# Side-chain replacements in a nanobody against a Rid family hydrolase

The target is a Rid family detoxifying hydrolase from Aminiphilus.

Target sequence: MRKTVVTDKAPAAVGAYSQGTYAGDFLYLSGQIALDPATGKMVGDGDPAAETHQVMKNIQGVLASQGLSFDHVVKAVIYAASMKDFPEINKVYASYFSGSFPARCFVEVSGMALNAKVEIDIVAYKG

Starting nanobody, numbered sequentially rather than by an antibody scheme: DVQLQASGGGSVQAGGSLRLSCVASQNLDLFGILGWYRQVPGSQRERVALINRDATEYAGSVEGRFTISRDNAKNSIYLQMNNLKPEDSAVYYCRAAGYGVYWGQGTQVTVSS

Backbone model:
Amino acid sequence: MRKTVVTDKAPAAVGAYSQGTYAGDFLYLSGQIALDPATGKMVGDGDPAAETHQVMKNIQGVLASQGLSFDHVVKAVIYAASMKDFPEINKVYASYFSGSFPARCFVEVSGMALNAKVEIDIVAYKG
Amino acid sequence: DVQLQASGGGSVQAGGSLRLSCVASQNLDLFGILGWYRQVPGSQRERVALINRDATEYAGSVEGRFTISRDNAKNSIYLQMNNLKPEDSAVYYCRAAGYGVYWGQGTQVTVSS
């Protein structure tokens, strides 16, 4: 049976999704965009690096609510509005990991909610 | 705009119970997180309990004693507070978060020894 996560350390789910769901020891997060958990508004003023910082903080908030860290992340998917932003997004993303990196996919998409420049989802493993 | 109206506070002896209510001016399904927070004078508001459609989270100090629930038909969330302690005395605020964050005006809970 699917167990879901609720936390105020990440933006509220604003649609037909949960902030995270468990399948056994695996935690699947919904994609995060640069919403501020305290206000519910986008931050970063369209700057991909600033948006990536907020996205990673939101992911960190969901993980921390479950006693997890980026060390538990086994898969990440990064969606970007433009591949020209890859160096900026990648630099910020990488700065949140202290050890080895998870498996990753990085792709450009034609659009994301609220004109986001970056969206990231992850899978974490407790074990 | 979203309005939240909290009620149900009052005075009670330690060990007693109270039930707080918060009525939203809009359908609760517009909000991904609903919750109760509390504040004593001179301190920041602290999280007491959160609920979405199917999950809850509680602060450690209230777990096992407080229960958050929701009634979509009445656009309301509730906080059932059992086995109240003097340290539970505070102003209690409901909060609704979606694309924006909205707060109720608060309701006073006073627990005497």
């Amino acid at each position: 049976m699917r167990k879901t996560v609720v936390t105020d350390k990440a933006p509220a789910a604003v649609g037909a999704y949960s902030q995270g769901t468990y399948a056994g020891d695996f935690l699947y997060l919904s994609g995060q965009i640069a919403l501020d958990p305290a206000t519910g508004k986008m931050v970063g003023d369209g700057d991909p690096a600033a948006e990536t910082h907020q996205v990673m903080k939101n992911i960190q908030g969901v993980l921390a609510s479950q006693g997890l860290s980026f060390d538990h992340v086994v898969k990440a998917v990064i969606y970007a509005a433009s591949m020209k932003d890859f160096p900026e997004i990648n630099k910020v993303y990488a700065s949140y990991f202290s050890g080895s990196f998870p498996a990753r996919c990085f792709v450009e998409v034609s659009g994301m909610a609220l004109n986001a420049k970056v969206e990231i989802d992850i899978v974490a493993y407790k074990g | 705009d979203v309005q939240l109206q909290a009620s149900g506070g009052g005075s009670v002896q330690a060990g007693g119970s109270l039930r707080l209510s918060c009525v939203a001016s809009q359908n609760l399904d517009l909000f991904g997180i609903l919750g109760w927070y509390r504040q004593v004078p001179g301190s920041q508001r602290e999280r007491v309990a959160l609920i979405n459609r199917d999950a809850t989270e509680y602060a450690g100090s209230v777990e096992g004693r407080f229960t958050i629930s929701r009634d979509n038909a009445k656009n309301s969330i509730y906080l059932q507070m059992n086995n109240l302690k003097p340290e539970d005395s505070a102003v209690y605020y409901c909060r609704a978060a979606g694309y924006g964050v909205y707060w109720g005006q608060g309701t006073q809970v006073t627990v005497s020894s």

All structures and changes in binding described here come from computation, and none from measurement.

## N52M/G100T

What happens with methionine at position 52 in CDR2 and threonine at 100 in CDR3? Predicted affinity is far lower than for the starting design, which remains the current lead. Its Asn52 rests against target Val6, while Gly100 only grazes target Thr39. The variant cannot be placed reliably on the target, so the effects of losing a small amide and a flexible glycine cannot be separated.

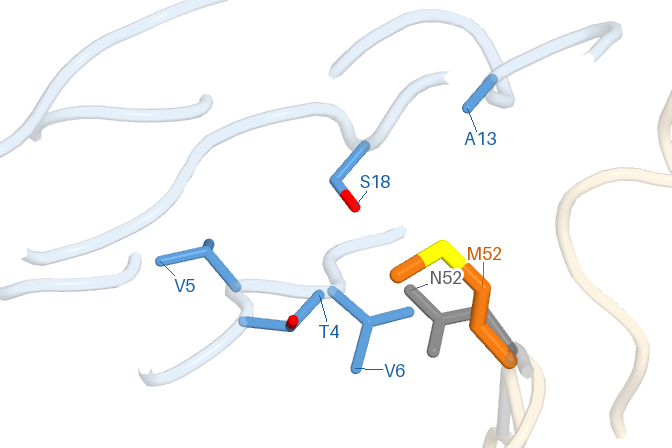
N52M near target Thr4, Val5 and Val6, with the old side chain gray, the new one orange and target residues blue. Here and below, any dashes link polar atoms that lie close in one sampled model; a bond that most other predictions lack is treated as absent in the text.

## D54S/G98L

How does serine at 54 in CDR2 fare with leucine at 98 in CDR3? This variant ranks much worse and is set aside. In the current lead, Asp54 lies against target Thr4, and Gly98 skims target Ala12 and Val14. No dependable binding arrangement emerges after the replacements. Leucine may crowd that loop, although shortening Asp54 could also matter.

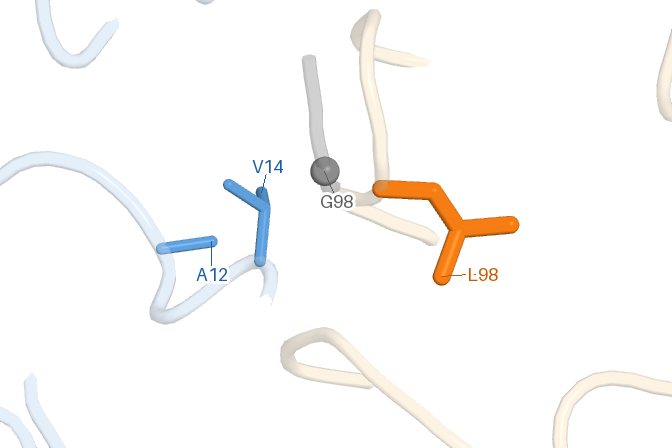
G98L beside target Ala12 and Val14.

## G98Y/Y99R

Does CDR3 gain from tyrosine at 98 and arginine at 99? The pair is predicted to weaken binding and is not kept. Tyr98 now meets target Val14, but Arg99 only brushes Val14 and Gly40, giving up the close contact Tyr99 had with Val14. The nanobody also loses the backbone hydrogen bond from Gly32 to target Ala13, and Val101's contact with target Ala38. The new ring may displace its neighbors, and a charged side chain is a poor partner for valine.

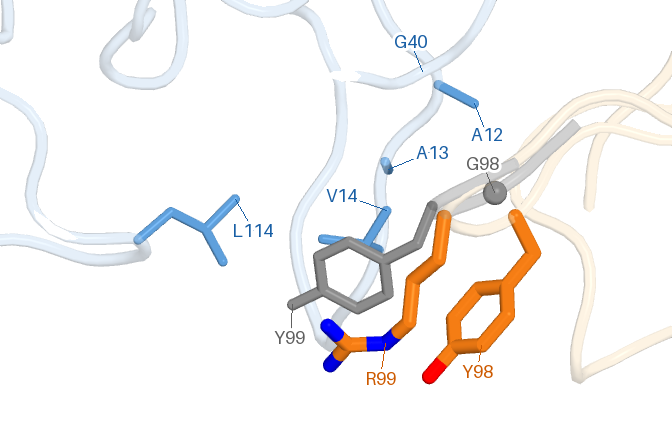
G98Y/Y99R with target Ala12, Ala13, Val14 and Gly40.

## L50Y/A97L

What follows from larger side chains at 50 in CDR2 and 97 in CDR3? By the model, the variant is far less likely to bind, so the current lead stands. Its Leu50 sits against target Thr7 and Asp8, and Ala97 lightly touches target Ala12. The variant has no trustworthy position on the target. Crowding at either site is a possible cause.

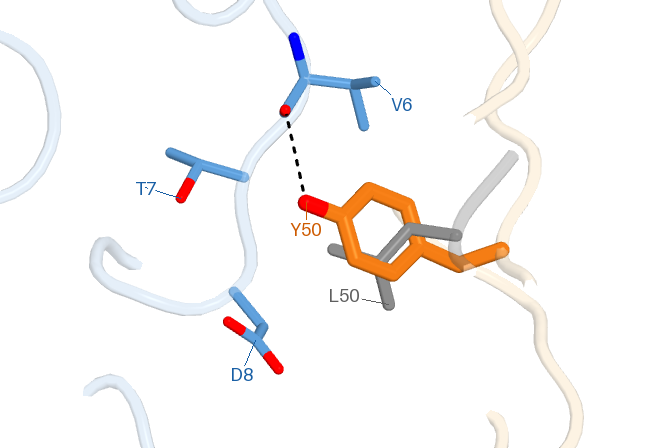
L50Y beside target Val6, Thr7 and Asp8.

## G98W/V101T

What do tryptophan at 98 and threonine at 101 do to CDR3? Predicted affinity is lower, and both are dropped. Trp98 lies on target Val14 and the nanobody's Ile33 reaches target Asp8, but the more polar Thr101 loosens valine's contact with target Ala38 and Thr39. As with Tyr98, the backbone bond between nanobody Gly32 and target Ala13 disappears, suggesting that a ring at 98 pushes those backbones apart.

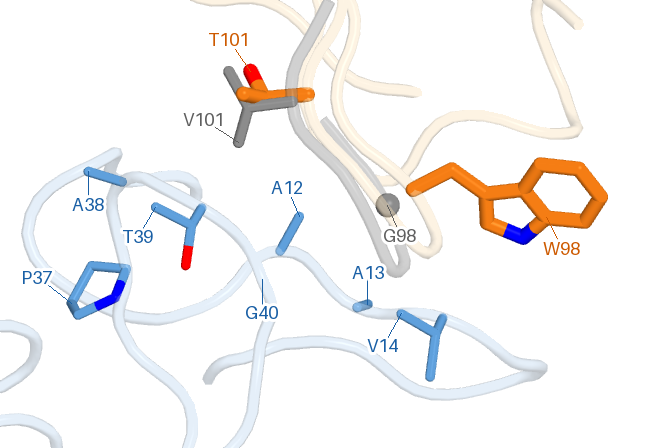
G98W/V101T with target Ala12 to Val14 and Pro37 to Gly40.

## I51M/N52L

How does CDR2 respond to methionine at 51 and leucine at 52? The pair is predicted to weaken binding sharply and is discarded. In the current lead, Ile51 is at the fringe of target Val6 and Asn52 is directly against it. The model finds no convincing complex for the variant. This echoes N52M and hints that position 52 needs its small polar amide, though neither replacement comes alone.

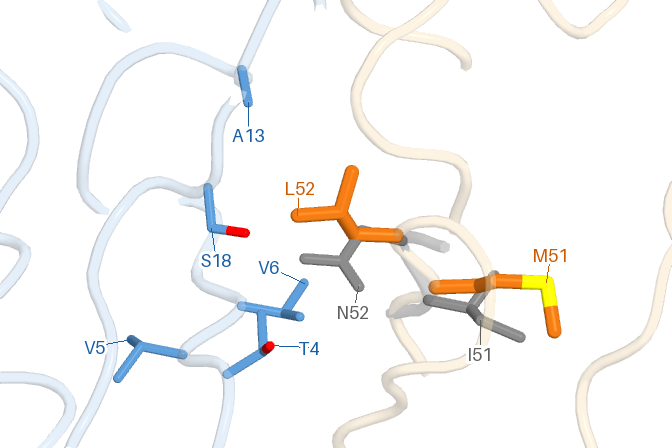
I51M/N52L near target Thr4, Val5 and Val6.

## I33H/V101S

What about histidine at 33 in CDR1 with serine at 101 in CDR3? The variant ranks about level with the current lead, which stays. His33 covers target Val6 and Ala12 just as isoleucine does. Ser101 retains only a faint touch on target Ala38, where valine lies against both Ala38 and Thr39. Unless the two effects cancel, valine's contact there seems dispensable.

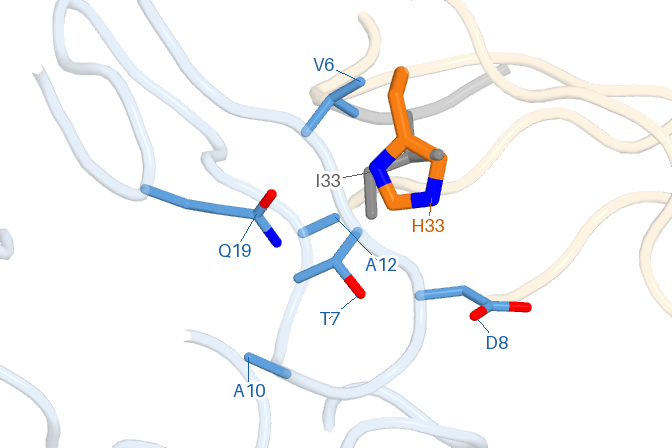
I33H among target Val6, Thr7, Asp8 and Ala12.

## A55S/G98L

Does serine at 55 in CDR2 work alongside leucine at 98 in CDR3? Predicted affinity is much lower, and neither is carried forward. The nanobody's Ala55 had rested on target Val6, with Gly98 close to target Ala12 and Val14, but the variant's placement is too uncertain to read. Both variants containing Leu98 behave this way, making it a likelier cause than serine's added hydroxyl.

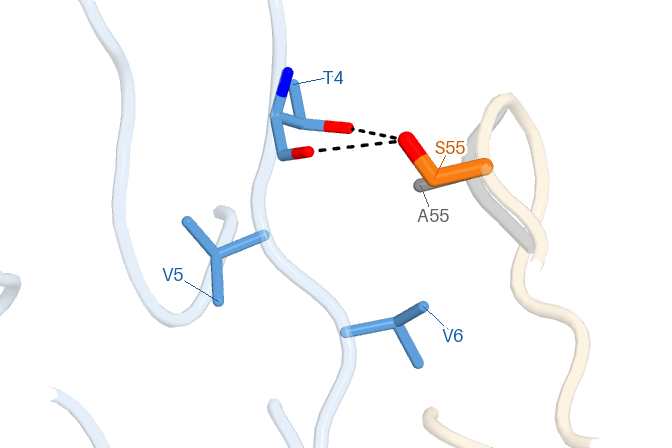
A55S beside target Thr4, Val5 and Val6.

## A97I/V101Q

What comes of isoleucine at 97 and glutamine at 101, both in CDR3? Predicted affinity is essentially unchanged, so the current lead holds. Ile97 makes fuller contact with target Ala12 than alanine does. Gln101 leaves target Thr39 but stays against Ala38 and hydrogen-bonds to its backbone. Meanwhile, the nanobody's Gly32 and Arg95 lose their hydrogen bonds to the backbones of target Ala13 and Pro37, respectively. Gains and losses appear to balance.

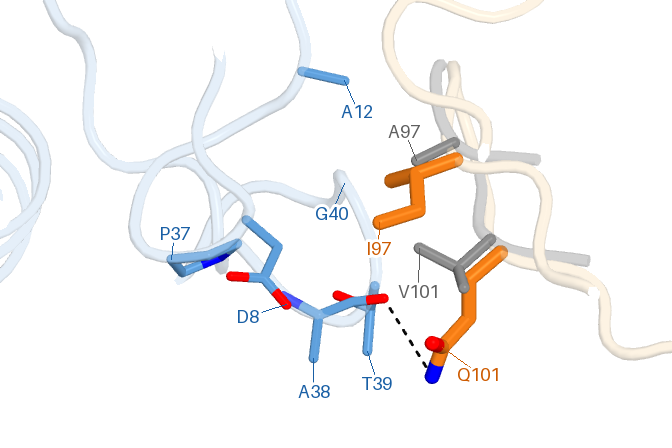
A97I/V101Q with target Ala12, Pro37, Ala38 and Thr39.

## L50Y/G98K

How do tyrosine at 50 in CDR2 and lysine at 98 in CDR3 perform together? The variant ranks far worse and is not adopted. It yields no reliable complex to compare with Leu50's seat on target Thr7 and Asp8, or Gly98's light contact with target Ala12 and Val14. Both replacements add bulk where earlier enlargements accompanied poorer predictions, so either could be responsible.

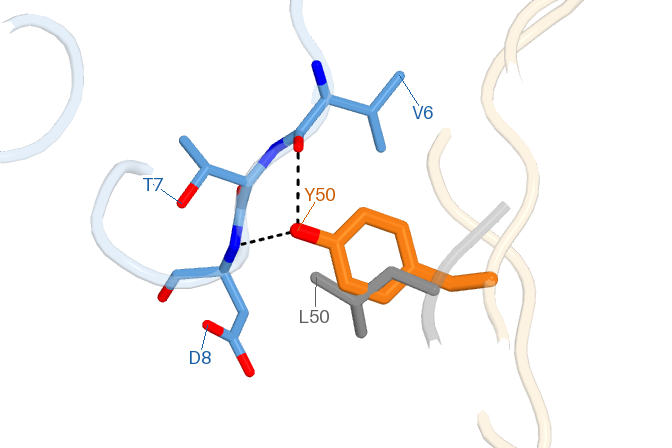
L50Y next to target Val6, Thr7 and Asp8.

## D54L/R95Q

What if leucine replaces the acid at 54 in CDR2 and glutamine the base at 95 in CDR3? The model finds this variant much less likely to bind, leaving the current lead in place. There, Asp54 meets target Thr4 and Arg95 hydrogen-bonds to the backbone of target Pro37. The variant's orientation is unresolved. Glutamine may be too short to reach Pro37, and leucine cannot offer Thr4 a polar partner.

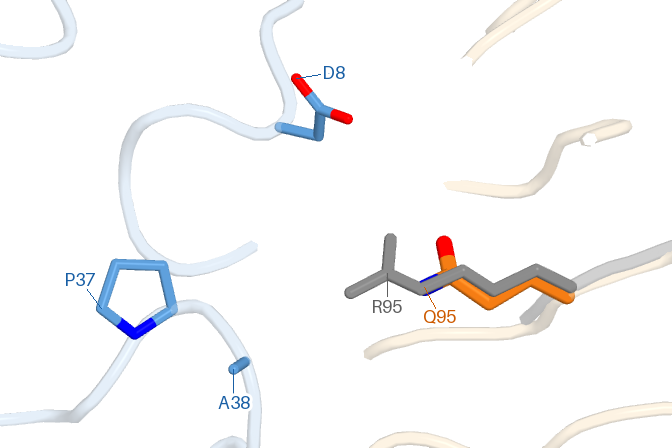
R95Q near target Asp8, Pro37 and Ala38.

## I33V/A55N

What is the effect of valine at 33 in CDR1 and asparagine at 55 in CDR2? Predicted affinity is higher, and this variant becomes the current lead. Val33 keeps isoleucine's contacts with target Val6 and Ala12 using a smaller side chain. Asn55 trades alanine's contact with Val6 for a hydrogen bond to the backbone of target Thr4.

The nanobody's unchanged Asn52 also gains hydrogen bonds, to target Thr4 and the backbone of Val5. Amides suit exposed strand backbone because they can both donate and accept hydrogen bonds. This network plausibly explains the gain, but the credit belongs to the two replacements jointly.

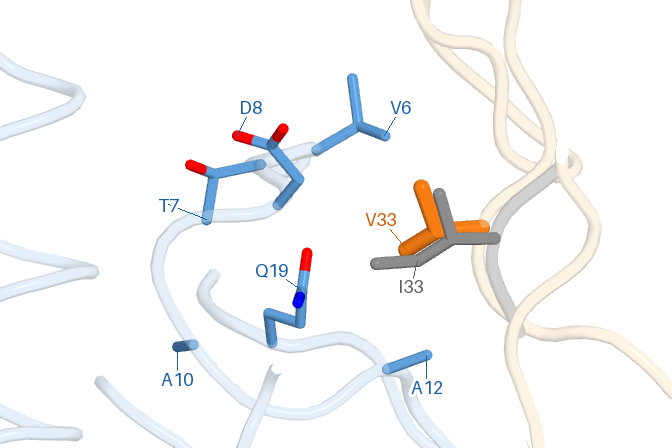
I33V among target Val6, Thr7, Asp8 and Ala12.

## T56S/E57D

What happens when positions 56 and 57 in CDR2 each lose a carbon? The pair is predicted to strengthen binding and joins Val33 and Asn55 in the current lead. Ser56 keeps a hydroxyl and Asp57 a negative charge, and both remain at the margin of target Val6, like the threonine and glutamate before them. The contacts do not explain the improvement.

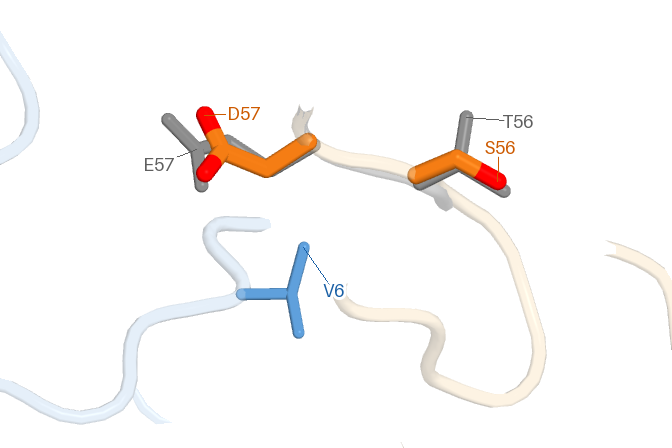
T56S/E57D near target Val6.

## S56H/R95L

How does the current lead take histidine at 56 in CDR2 and leucine at 95 in CDR3? It ranks much worse with them, and they are left behind. Ser56 only skirts target Val6, whereas Arg95 donates a hydrogen bond to the backbone of target Pro37, which a leucine side chain cannot do. The variant cannot be positioned with confidence. Together with R95Q, this suggests that arginine matters, though His56 may contribute.

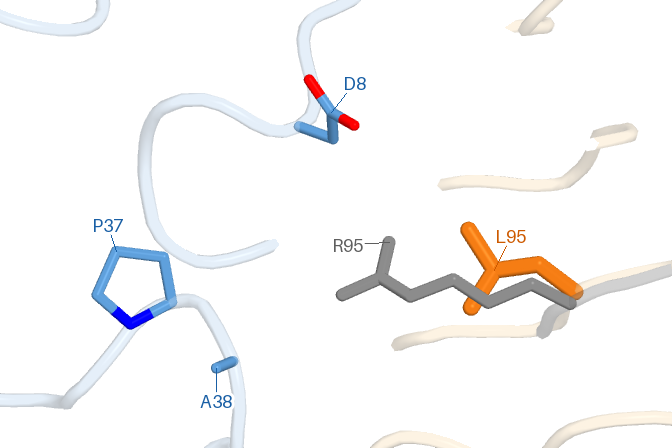
R95L near target Asp8, Pro37 and Ala38, with the variant laid onto the earlier design's pose.

## N55H/Y99F

What do histidine at 55 in CDR2 and phenylalanine at 99 in CDR3 bring? By the model, this variant is less likely to bind, so Asn55 and Tyr99 stay. His55 preserves the hydrogen bond to the backbone of target Thr4 and adds contact with target Lys3 and Thr4. Phe99 lacks tyrosine's hydroxyl but still rests on target Val14. Nothing in these contacts accounts for the decline.

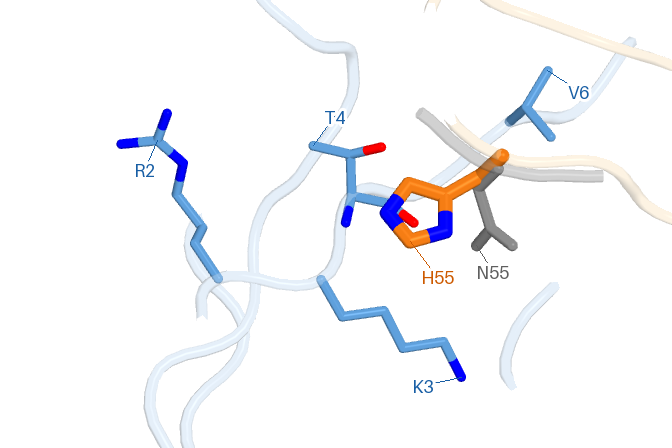
N55H with target Arg2, Lys3, Thr4 and Val6.

## V33R/N55A

What results from arginine at 33 in CDR1 and a return to alanine at 55 in CDR2? Predicted affinity is far lower, and the current lead is retained. Arg33 extends beyond valine's partners, target Val6 and Ala12, to meet Thr7 and Asp8 and hydrogen-bond to the backbones of Thr7 and Ala10. However, Ala55 cannot form asparagine's bond to target Thr4, and the nanobody's Arg95 loses its bond to target Pro37. Those losses, and perhaps the cost of burying a charge, seem to outweigh the added contacts.

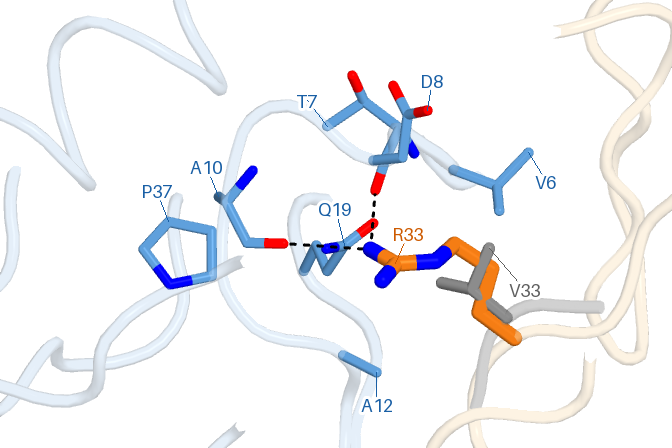
V33R with target Val6, Thr7, Asp8, Ala10 and Ala12.

## I51L/D54N

How do two conservative CDR2 replacements, leucine at 51 and asparagine at 54, fare? They are predicted to weaken binding greatly and are not kept. Leu51 grazes target Val6 as isoleucine does. Where Asp54 simply rests on target Thr4, Asn54 hydrogen-bonds to it and contacts target Met1, while the nanobody's Tyr99 reaches target Leu114. These contacts leave the drop unexplained, though the lost negative charge near target Arg2 and Lys3 could matter.

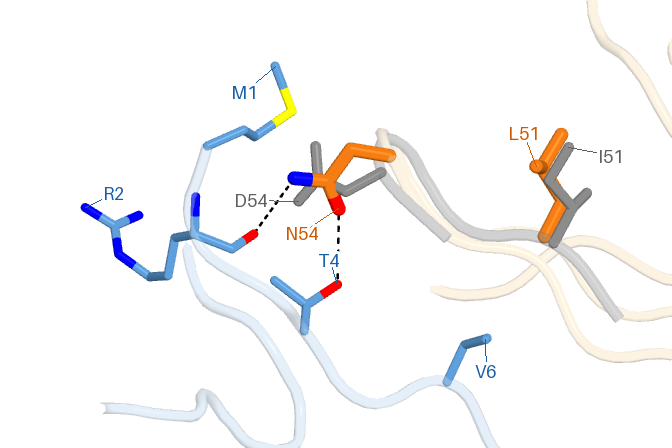
I51L/D54N with target Met1, Arg2, Thr4 and Val6.

## L50Y/S56I

What does CDR2 make of tyrosine at 50 with isoleucine at 56? The variant ranks far worse, and the current lead is unchanged. Its Leu50 fits against target Val6, Thr7 and Asp8, with Ser56 just within reach of Val6. Like every other variant carrying Tyr50, this one has no credible placement, which suggests the ring is too large for the site.

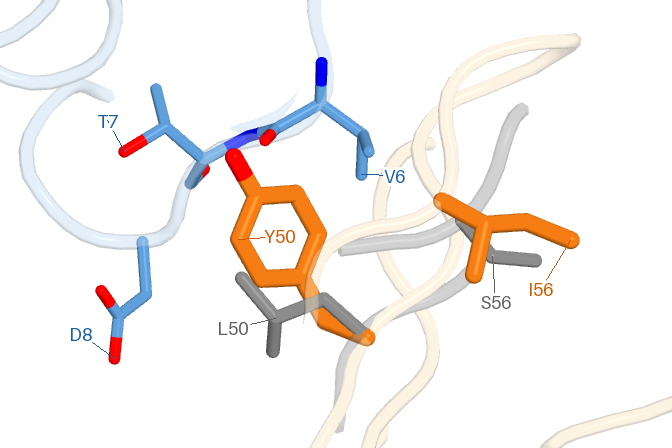
L50Y/S56I near target Val6, Thr7 and Asp8, with the variant laid onto the earlier design's pose.

## What this target wants from a binder

The best design carries I33V/A55N/T56S/E57D. It ranks far better than the start, and its predicted interface is moderately confident.

Its sequence is: DVQLQASGGGSVQAGGSLRLSCVASQNLDLFGVLGWYRQVPGSQRERVALINRDNSDYAGSVEGRFTISRDNAKNSIYLQMNNLKPEDSAVYYCRAAGYGVYWGQGTQVTVSS

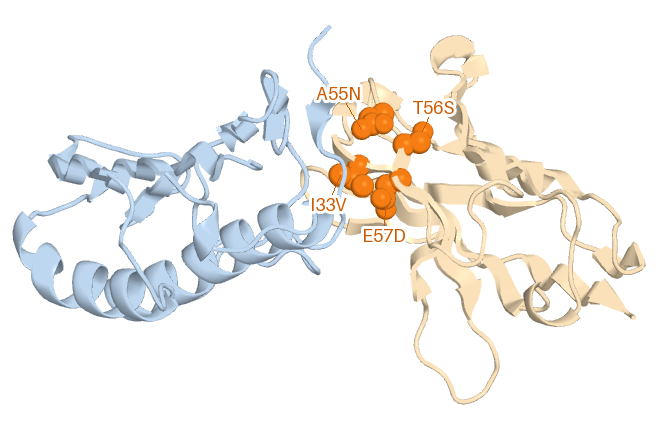
The whole final complex, with the target pale blue, the nanobody pale orange and side chains that differ from the start as orange spheres.

The predictions favor small polar side chains along the target's strand at Thr4 and Val5. The nanobody's Asn52 and Asn55 supply hydrogen bonds there, with Asp54 alongside. The shorter Ser56 and Asp57 are favored as a pair, for reasons that remain unclear.

Around target Val6 to Ala12, the predictions favor modest hydrophobic side chains at nanobody positions 33 and 50, here valine and leucine, with framework Tyr37 hydrogen-bonding to target Asp8. The nanobody's Gly32 pairs backbones with target Ala13, Tyr99 covers target Val14, and the long Arg95 reaches the backbone of target Pro37. Val101 lies on target Ala38 and Thr39, but that position appears more tolerant.

The predictions argue against enlarging nanobody Gly98, placing tyrosine at 50 or arginine at 33, making 52 hydrophobic, and replacing Ile51, Asp54 or Arg95. Because every replacement comes with a partner, each caution is an inference. Extra contacts alone are a poor guide here, since several variants gain them and still rank worse.